# A nanobody against a winged helix-turn-helix domain

The chemical problem at this site was how to cover greasy side chains scattered among polar and charged ones. The target, a winged helix-turn-helix domain from Gammaproteobacteria, presented valines and isoleucines alongside arginines, a glutamine and an acidic tail. A binder had to bury the hydrophobic parts without stranding the polar groups beside them.

Target sequence: MSPRLTRLAAVLAAGPITREQADVIAPASNGPHYIGELRRKLGIELECDRVPFVTKDNTPSWYGRYTPTLKERAKLRAFVIEQGGSLDD

Starting nanobody: EVQLQASGGGLVQPGGSLRLSCAASGITVRNYSMSWYRQAPGKQREVVATIFGIGITGYQDSVEGRFTISRDMAKNTVYLQMNSLKPEDTAVYFCNALRLVEGEEDYWGQGTQVTVSS

Modelled complex:
């Protein structure tokens, strides 16, 4: 089982993350691939929001944010435990 | 007031090492995703390494195996140990604290210059 997948699951079990944060856990900027794998394995949605902001030059922009539901976080916790991972620092 | 004070940059030769420090006040680093970003001249700021509140770390591909992010809870400080430095690592490095729980808290420190050149 992929250690990257388990790390991503553990971070998501703790709350929302940005797409950039997912990419940092899943090297080669491949966060969306690993998110897709978790969706399939756990049967969860992991909704990705567009969060709006305005750049320093007043241009509207947005970033992606994955926000697991409480039910999804429970499934992520169970997956991490099954893989022998830690949910604690 | 939240402050992130980055330090430890400098001029080093290729293959050298540096340790960056980010001393935080006004927040507890344990409760935030703490990241190092860098920005090279003419390029966009990019994430280098992150340590999440639960202690999980992640790295950009180009630095994985060479850089290590860590934190010291007693000193409320985040570190970036940078080994095997290459000219492509030359940039201004920034410390960032992010928390997405009920509203966004996004704090940035001032940069510290790292220059890798023979």
């Amino acid at each position: 089982m992929s250690p990257r997948l388990t790390r991503l699951a553990a971070v998501l079990a703790a709350g929302p993350i940005t797409r950039e944060q997912a990419d940092v856990i899943a090297p080669a900027s491949n966060g969306p691939h690993y998110i897709g794998e978790l969706r399939r394995k756990l049967g969860i949605e992991l909704e990705c929001d567009r969060v709006p902001f305005v750049t320093k030059d007043n241009t509207p922009s947005w970033y992606g944010r994955y926000t697991p539901t409480l039910k999804e976080r429970a499934k992520l916790r169970a997956f991490v435990i099954e893989q022998g991972g830690s949910l604690d620092d | 007031e939240v402050q992130l004070q980055a330090s430890g940059g400098g001029l080093v030769q290729p293959g050298g090492s540096l340790r960056l420090s980010c001393a935080a006040s006004g927040i507890t680093v344990r409760n935030y995703s703490m990241s190092w970003y860098r920005q090279a001249p003419g390029k966009q700021r990019e994430v280098v390494a992150t340590i999440f509140g639960i202690g999980i770390t992640g790295y950009q591909d180009s630095v994985e195996g060479r850089f290590t992010i860590s934190r010291d809870m007693a000193k409320n400080t985040v570190y970036l140990q940078m080994n095997s430095l290459k000219p492509e690592d030359t940039a201004v490095y920034f410390c960032n604290a992010l928390r997405l729980v009920e509203g966004e808290e996004d704090y940035w420190g001032q940069g510290t210059q790292v220059t890798v050149s023979s």

Nothing here was measured, and every structure and outcome came from computational prediction. Residues are numbered sequentially along each chain, not by an antibody convention.

In the starting model, the binder's CDR2 laid Phe52, Ile54 and Ile56 against the target's helices, around target Val11. From CDR1, Ser33 hydrogen-bonded to target Gln21, while Leu100 and Glu104 of CDR3 reached toward target Pro16 and Tyr63, respectively. Each variant was built on the best design so far, the incumbent, and compared with it.

## CDR2 and the edges of the contact

Given G55Q, the first variant was expected to fall far short of the starting design in binding. The binder's Gly55, in CDR2, had only grazed target Asp89, and with glutamine there the model could not place the binder reliably. Glycine may have allowed a backbone turn, or a close approach, that a longer residue could not.

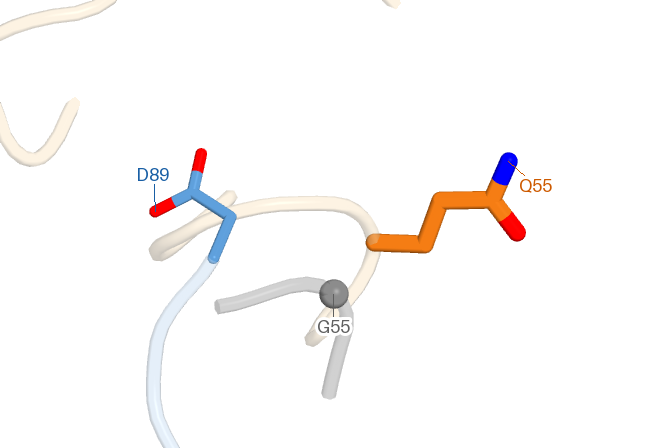
The G55Q swap near target Asp89, with the old side chain in gray, the new one in orange and target residues in blue. Only one of the repeated predictions is pictured each time, with dashes for its possible hydrogen bonds; only those that persist from model to model count as bonds in the text.

With T57I/L98Y, predicted affinity fell sharply. The binder's Thr57 had brushed target Arg7, and its Leu98 had brushed target Thr18 and Gln21. The variant had no trustworthy pose. A light contact need not mean spare room, but either swap could have been responsible.

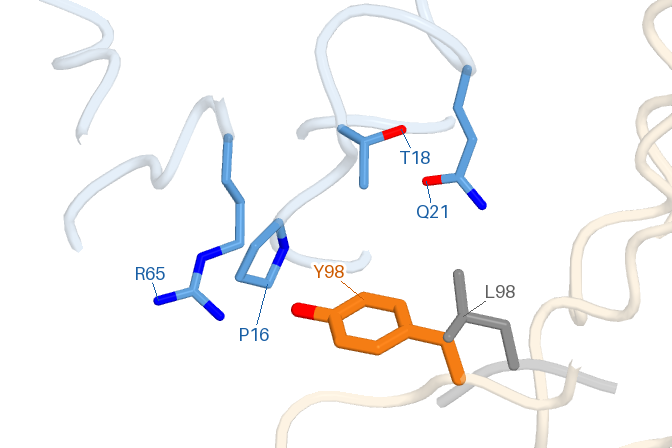
L98Y with target Pro16, Thr18, Gln21 and Arg65.

The G58A/E104R variant probably bound more strongly, according to the model. In CDR2, Gly58 had scarcely met target Val24, whereas alanine packed against both Val24 and Ile25, a sensible setting for a methyl group. In CDR3, Arg104 still lay against target Tyr63 but lacked the hydrogen bond that glutamate had made. The binder's Leu100 gained contact with target Thr18, and its Tyr59 lost a backbone hydrogen bond to target Val24. The credit could not be divided, and both swaps were carried forward.

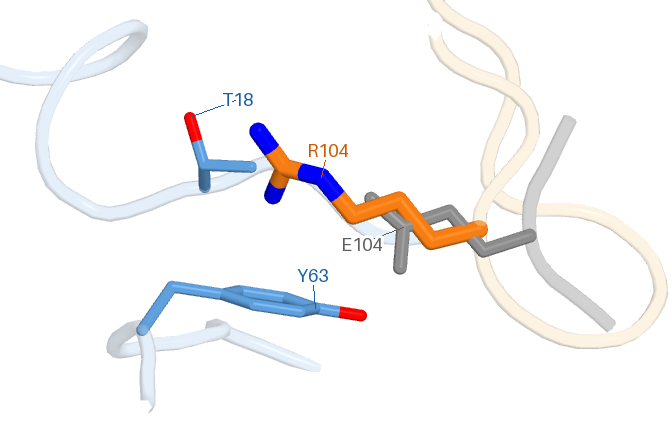
E104R beside target Thr18 and Tyr63.

T50W/I54N left the nanobody a far weaker binder in the prediction. In the incumbent, the binder's Thr50 sat at the fringe of target Val24, and its Ile54 packed against target Ala10, Val11 and Asp88. No convincing complex emerged. Tryptophan may have crowded the interface, or asparagine may have suited its partly greasy surroundings poorly.

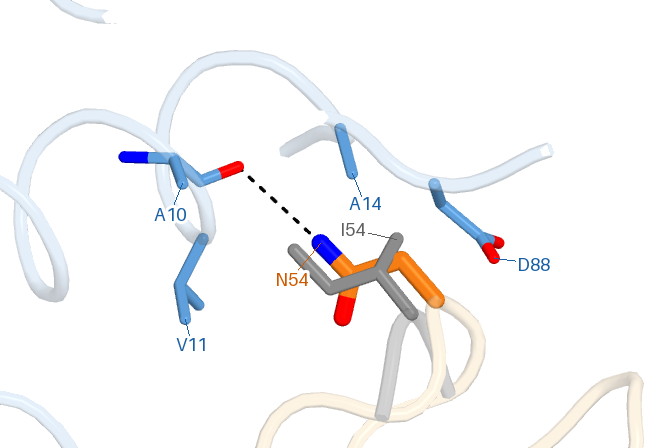
I54N among target Ala10, Val11, Ala14 and Asp88.

I54T/V101E appeared to help predicted binding. The binder's Thr54 gave up isoleucine's packing on target Ala10 and Val11 and made a backbone-to-backbone hydrogen bond with target Asp89, while the binder's Ile56 picked up Ala10. A smaller, more polar side chain plausibly let the acidic tail approach CDR2. Position 101 in CDR3 made no persistent contact as valine or glutamate, though an indirect contribution remained possible. This variant became the incumbent.

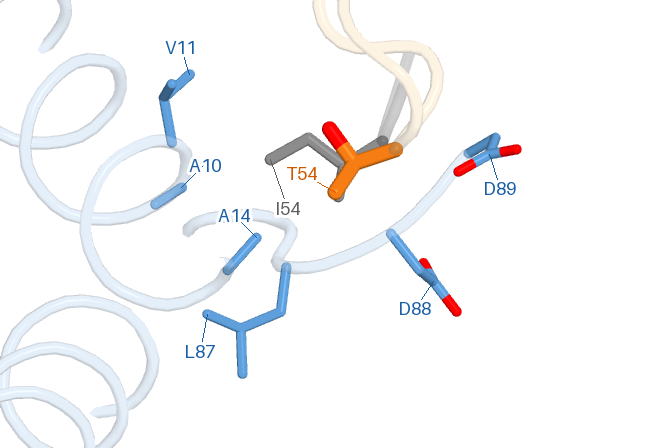
I54T with target Ala10, Val11, Ala14 and the tail from Leu87 to Asp89.

## CDR1, CDR3 and the surface from Gln21 to Tyr63

S33Q seemed to hurt modelled binding badly. The binder's Ser33 had hydrogen-bonded to target Gln21, whereas the longer glutamine bonded to the backbone of target Pro16 instead. The two bonds were evidently not equivalent, perhaps because serine's short reach matched the gap to Gln21.

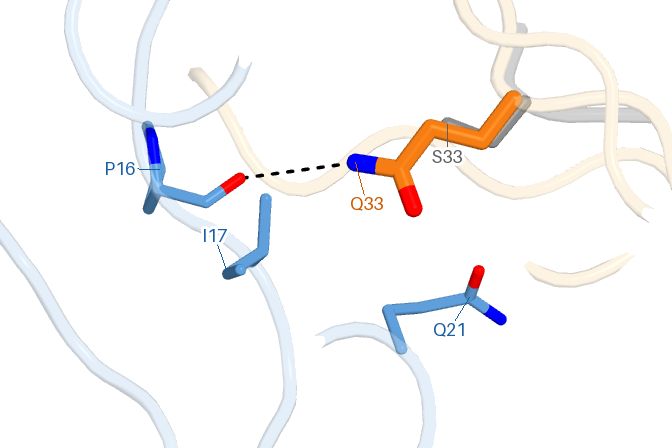
S33Q near target Pro16, Ile17 and Gln21.

Given T50G/L100V, the variant was expected to bind much less well than the incumbent. The binder's Thr50 had only skirted target Val24, but its Leu100 had rested on target Pro16, Ile17, Thr18 and Tyr63. With both side chains cut back, the model settled on no dependable arrangement, which left the cause unassigned.

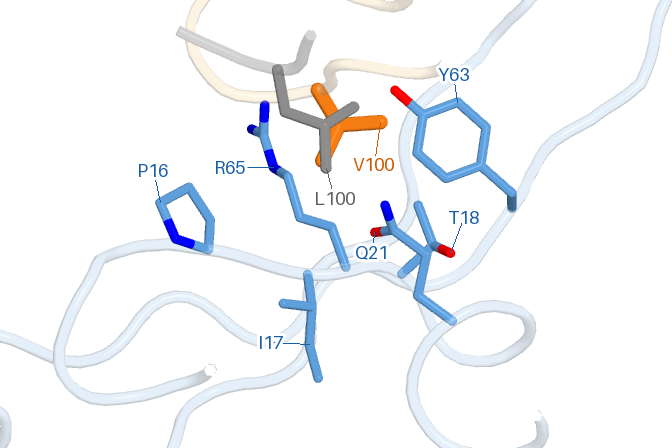
L100V with target Pro16, Ile17, Thr18, Gln21, Tyr63 and Arg65.

With L98M, predicted affinity rose. Leucine at this CDR3 position had made only glancing contact with target Thr18 and Gln21, whereas methionine packed against Gln21. Its unbranched, flexible chain could presumably lie along the glutamine in a way that forked leucine could not. The gain belonged to this swap alone, and Met98 was kept.

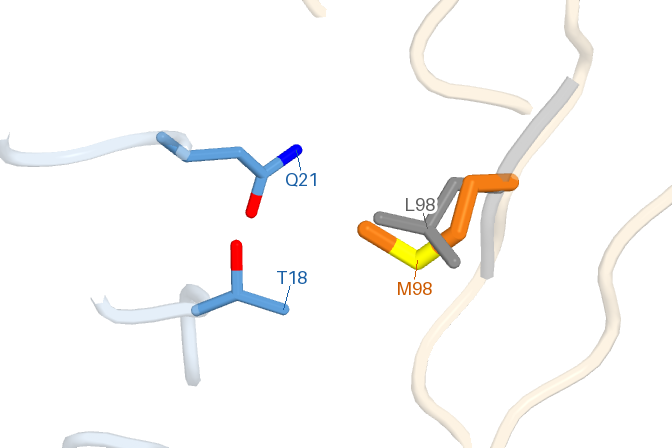
L98M beside target Thr18 and Gln21.

The L100V/D106S variant was predicted to bind far less strongly. The binder's Val100 retained leucine's contacts with target Pro16, Ile17, Thr18 and Arg65, and added packing on Tyr63 and a backbone hydrogen bond to Arg65. Binder position 106 had no lasting contact either way. Elsewhere, the binder's Arg71 gained a salt bridge to target Asp89 and its Glu101 met target Pro16, while its Thr54 left target Asp88. These contacts offered little explanation for so large a drop.

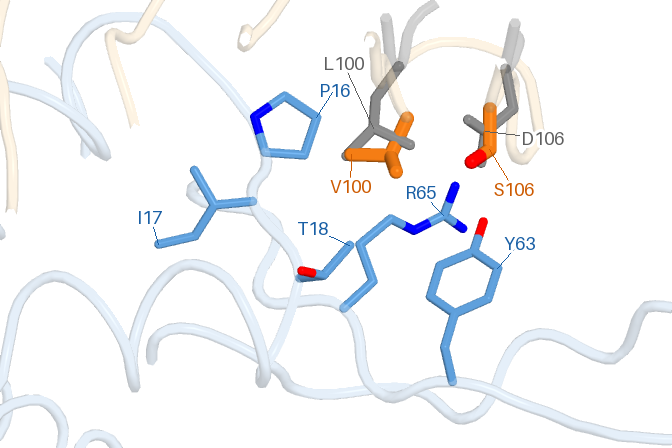
L100V/D106S, with target Pro16, Ile17, Thr18, Tyr63 and Arg65 drawn.

L100V on its own made for a much weaker predicted binder. Valine again kept leucine's partners and added target Tyr63 and the backbone bond to target Arg65, and the binder's Glu101 again touched target Pro16. This swap was therefore sufficient for a large loss, despite the extra contacts. Valine is shorter and branches next to the backbone, so it may have drawn CDR3 into a less favorable shape, but that was only an inference.

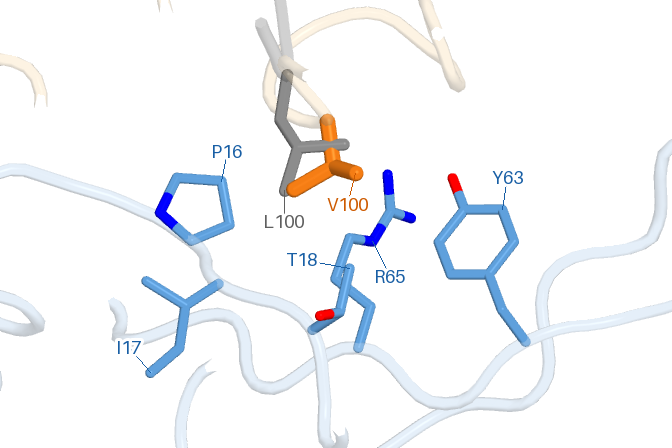
L100V against target Pro16, Ile17, Thr18, Tyr63 and Arg65.

M98L/E102G appeared to hurt computed binding. Restoring leucine exchanged the binder's packing on target Gln21 for the earlier faint contacts with Thr18 and Gln21. Binder position 102 had no consistent partner before or after, and the binder's Thr54 lost target Asp88. The result agreed with the earlier preference for methionine, although a glycine in CDR3 could also have contributed.

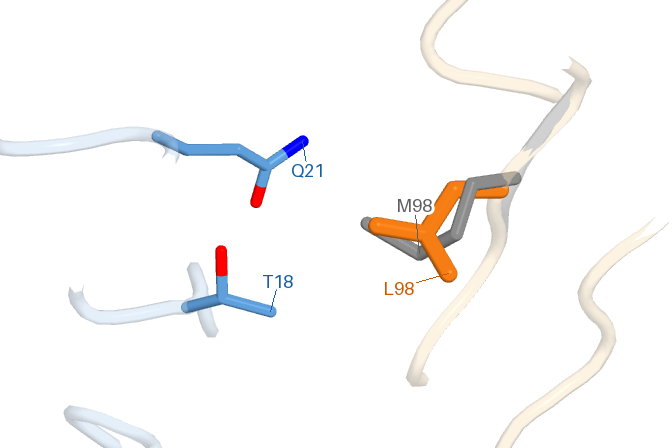
M98L near target Thr18 and Gln21.

R104D seemed to damage predicted binding severely. The binder's Arg104 had packed on target Tyr63, and with aspartate no reliable pose was found. Glutamate had also packed on that ring, so negative charge alone was an unlikely explanation. More plausibly, aspartate lacked the reach of the two longer side chains.

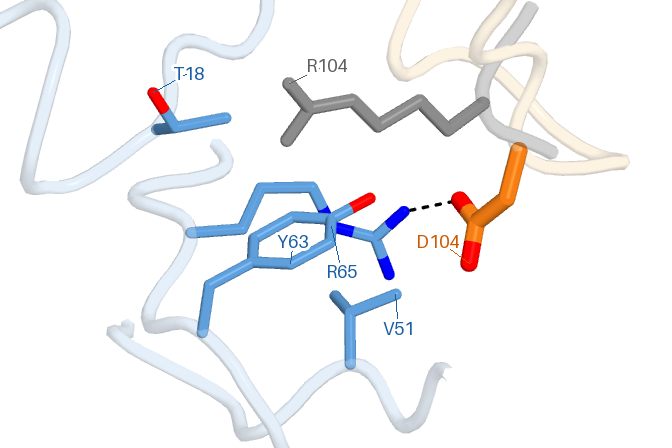
R104D with target Thr18, Val51, Tyr63 and Arg65.

## CDR2 between the helices and the acidic tail

Given T54H, the variant was expected to fall short of the incumbent in binding. Histidine preserved the binder's backbone hydrogen bond with target Asp89, but packed on target Val11 where threonine had packed on Asp88. The backbone bond was thus not the whole story, and the ring may have fitted less comfortably beside the tail.

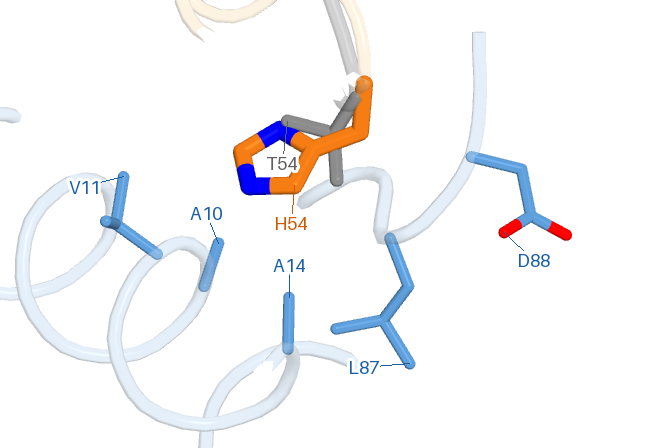
T54H among target Ala10, Val11, Ala14, Leu87 and Asp88.

With G53P/L100V, modelled affinity dropped steeply. Binder position 53 made no regular contact as glycine or proline, and Val100 repeated its earlier pattern, with Glu101 again against target Pro16. The binder also lost the packing of Thr54 on target Asp88, the hydrogen bond from Asp61 to the backbone of target Ala28, and the salt bridge from Glu64 to target Arg4. Proline may have distorted CDR2, but L100V had produced a large predicted loss without it.

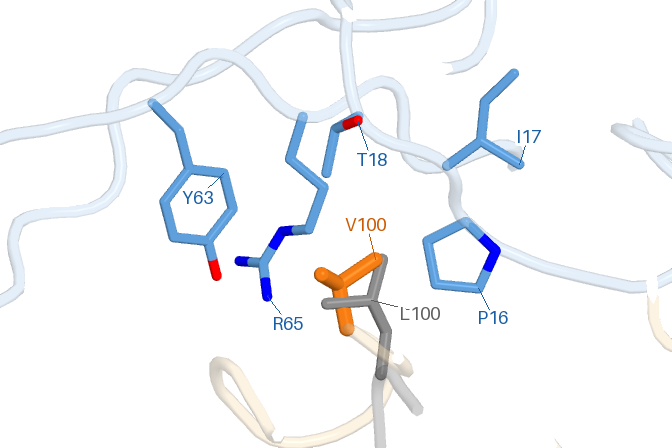
L100V with target Pro16, Ile17, Thr18, Tyr63 and Arg65.

The F52Y/I56V variant probably bound far less strongly, by the model's estimate. The binder's Phe52 had packed against target Val11, Gln21 and Ile25, and its Ile56 against target Arg7, Ala10 and Val11. The variant could not be positioned with any certainty. Adding a hydroxyl to one side chain and trimming the other could each have disturbed the cover over Val11.

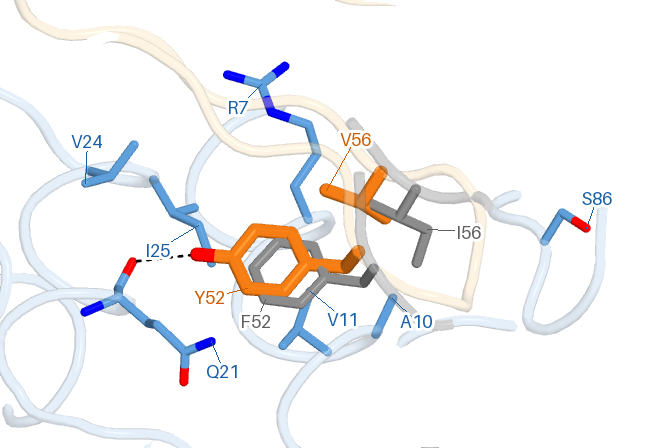
F52Y/I56V with target Arg7, Ala10, Val11, Gln21, Val24, Ile25 and Ser86.

T54Y left the nanobody a much poorer binder in the calculation. Tyrosine exchanged threonine's packing on target Asp88 for target Ala13, Ala14 and Leu87. A backbone hydrogen bond to target Asp89 remained, and the binder's Arg71 gained a salt bridge to that residue. As with histidine, a ring displaced the Asp88 contact, suggesting that bulk here changed how the tail lay.

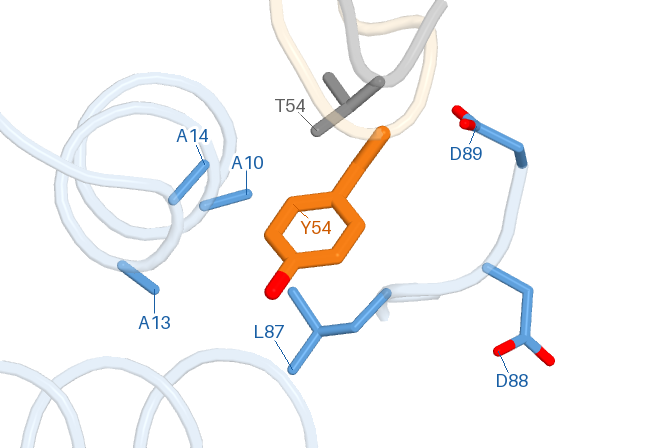
T54Y with target Ala10, Ala13, Ala14, Leu87, Asp88 and Asp89.

T50N/F52Y appeared to hurt predicted binding greatly. The binder's Thr50 had been in marginal contact with target Val24, and its Phe52 had covered target Val11, Gln21 and Ile25. Again there was no credible pose. Suspicion fell on the tyrosine hydroxyl, which is costly to bury without a partner, but every variant altering Thr50 had also fared poorly, and neither swap was tested alone.

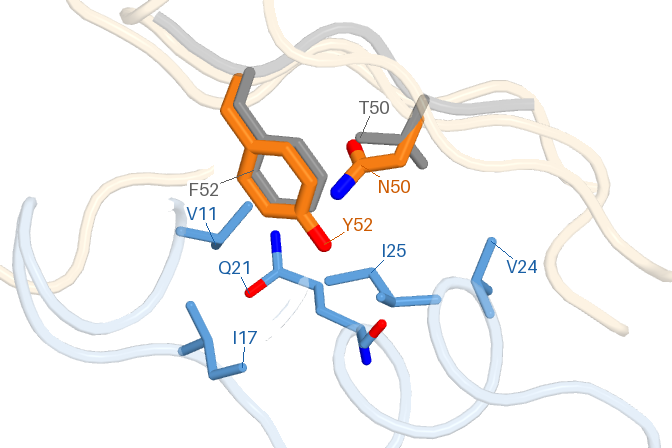
F52Y/T50N with target Val11, Ile17, Gln21, Val24 and Ile25.

G55M/E102I seemed very harmful to modelled binding. The binder's Met55 packed on target Asp89, which glycine had only skimmed, and position 102 remained without a stable partner. Meanwhile the binder's Thr54 lost target Asp88, and its Leu100 lost target Pro16 and Arg65. Together with G55Q, this suggested that long side chains at 55 upset the fit, though E102I could have caused the changes in CDR3.

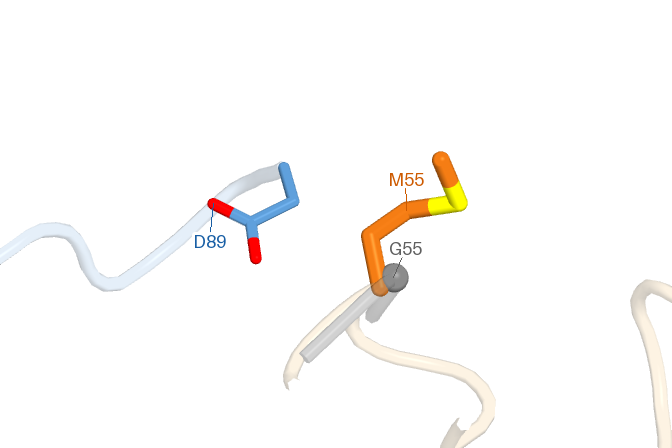
G55M beside target Asp89.

Given F52N, the variant was expected to bind far more weakly than the incumbent. A small polar amide replaced the binder's ring against target Val11, Gln21 and Ile25, and no well-defined complex resulted. This isolated swap was the clearest sign that the patch needed a large hydrophobic partner.

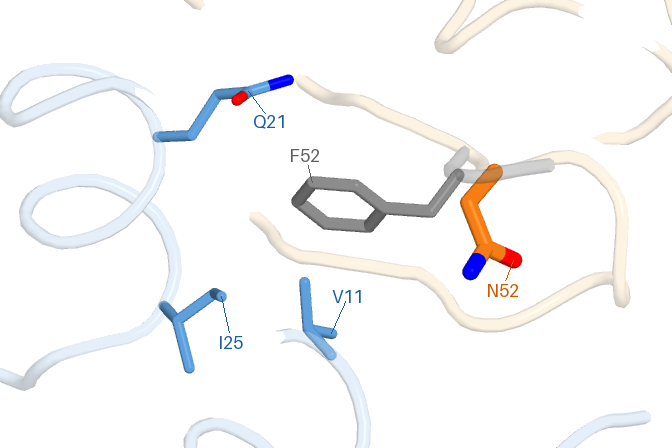
F52N laid onto the earlier design's pose, with target Val11, Gln21 and Ile25.

## The assembled interface

The best design overall was the variant that introduced L98M, carrying I54T/G58A/L98M/V101E/E104R relative to the start. It was predicted to bind far better than the starting nanobody, although its modelled interface was only moderately confident.

Final nanobody: EVQLQASGGGLVQPGGSLRLSCAASGITVRNYSMSWYRQAPGKQREVVATIFGTGITAYQDSVEGRFTISRDMAKNTVYLQMNSLKPEDTAVYFCNAMRLEEGREDYWGQGTQVTVSS

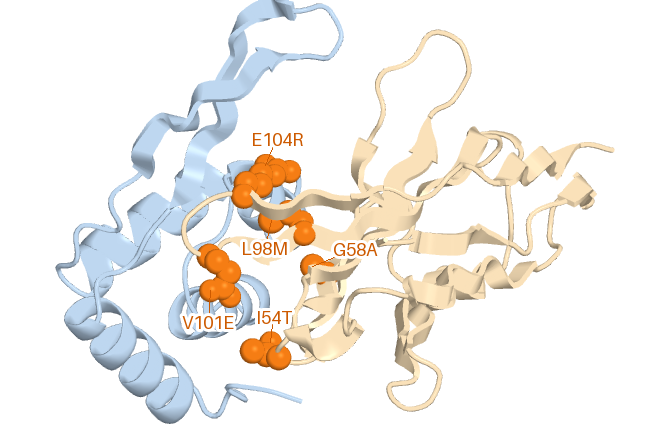
The whole final complex, with the target in pale blue, the binder in pale orange and the side chains that differ from the start as orange spheres.

## What this target wants from a binder

The predictions favored hydrophobic cover for the target's helices. The binder's Phe52 lay over target Val11, Gln21 and Ile25, with Ile56 on target Arg7, Ala10 and Val11, and Ala58 on target Val24 and Ile25. From the framework, Val47 also touched target Val24, and Asp61 and Glu64 formed salt bridges with target Arg4, though none of those framework residues was varied.

At target Gln21, the model preferred a short hydrogen-bonding serine at binder position 33 and a flexible methionine at 98. In CDR3 it favored leucine at 100, across target Pro16, Ile17, Thr18 and Arg65, and a long side chain such as arginine at 104, on target Tyr63. Beside the acidic tail it favored compact binder residues, Thr54 and Gly55.

The predictions argued against asparagine at binder position 52, rings at 54, glutamine at 33 or 55, valine at 100 and aspartate at 104. Tyrosine at 52 and replacements for Thr50 were also suspect, but appeared only in pairs. Several variants gained contacts while losing predicted affinity, so the fit of each side chain was a better guide than how much of the target it touched.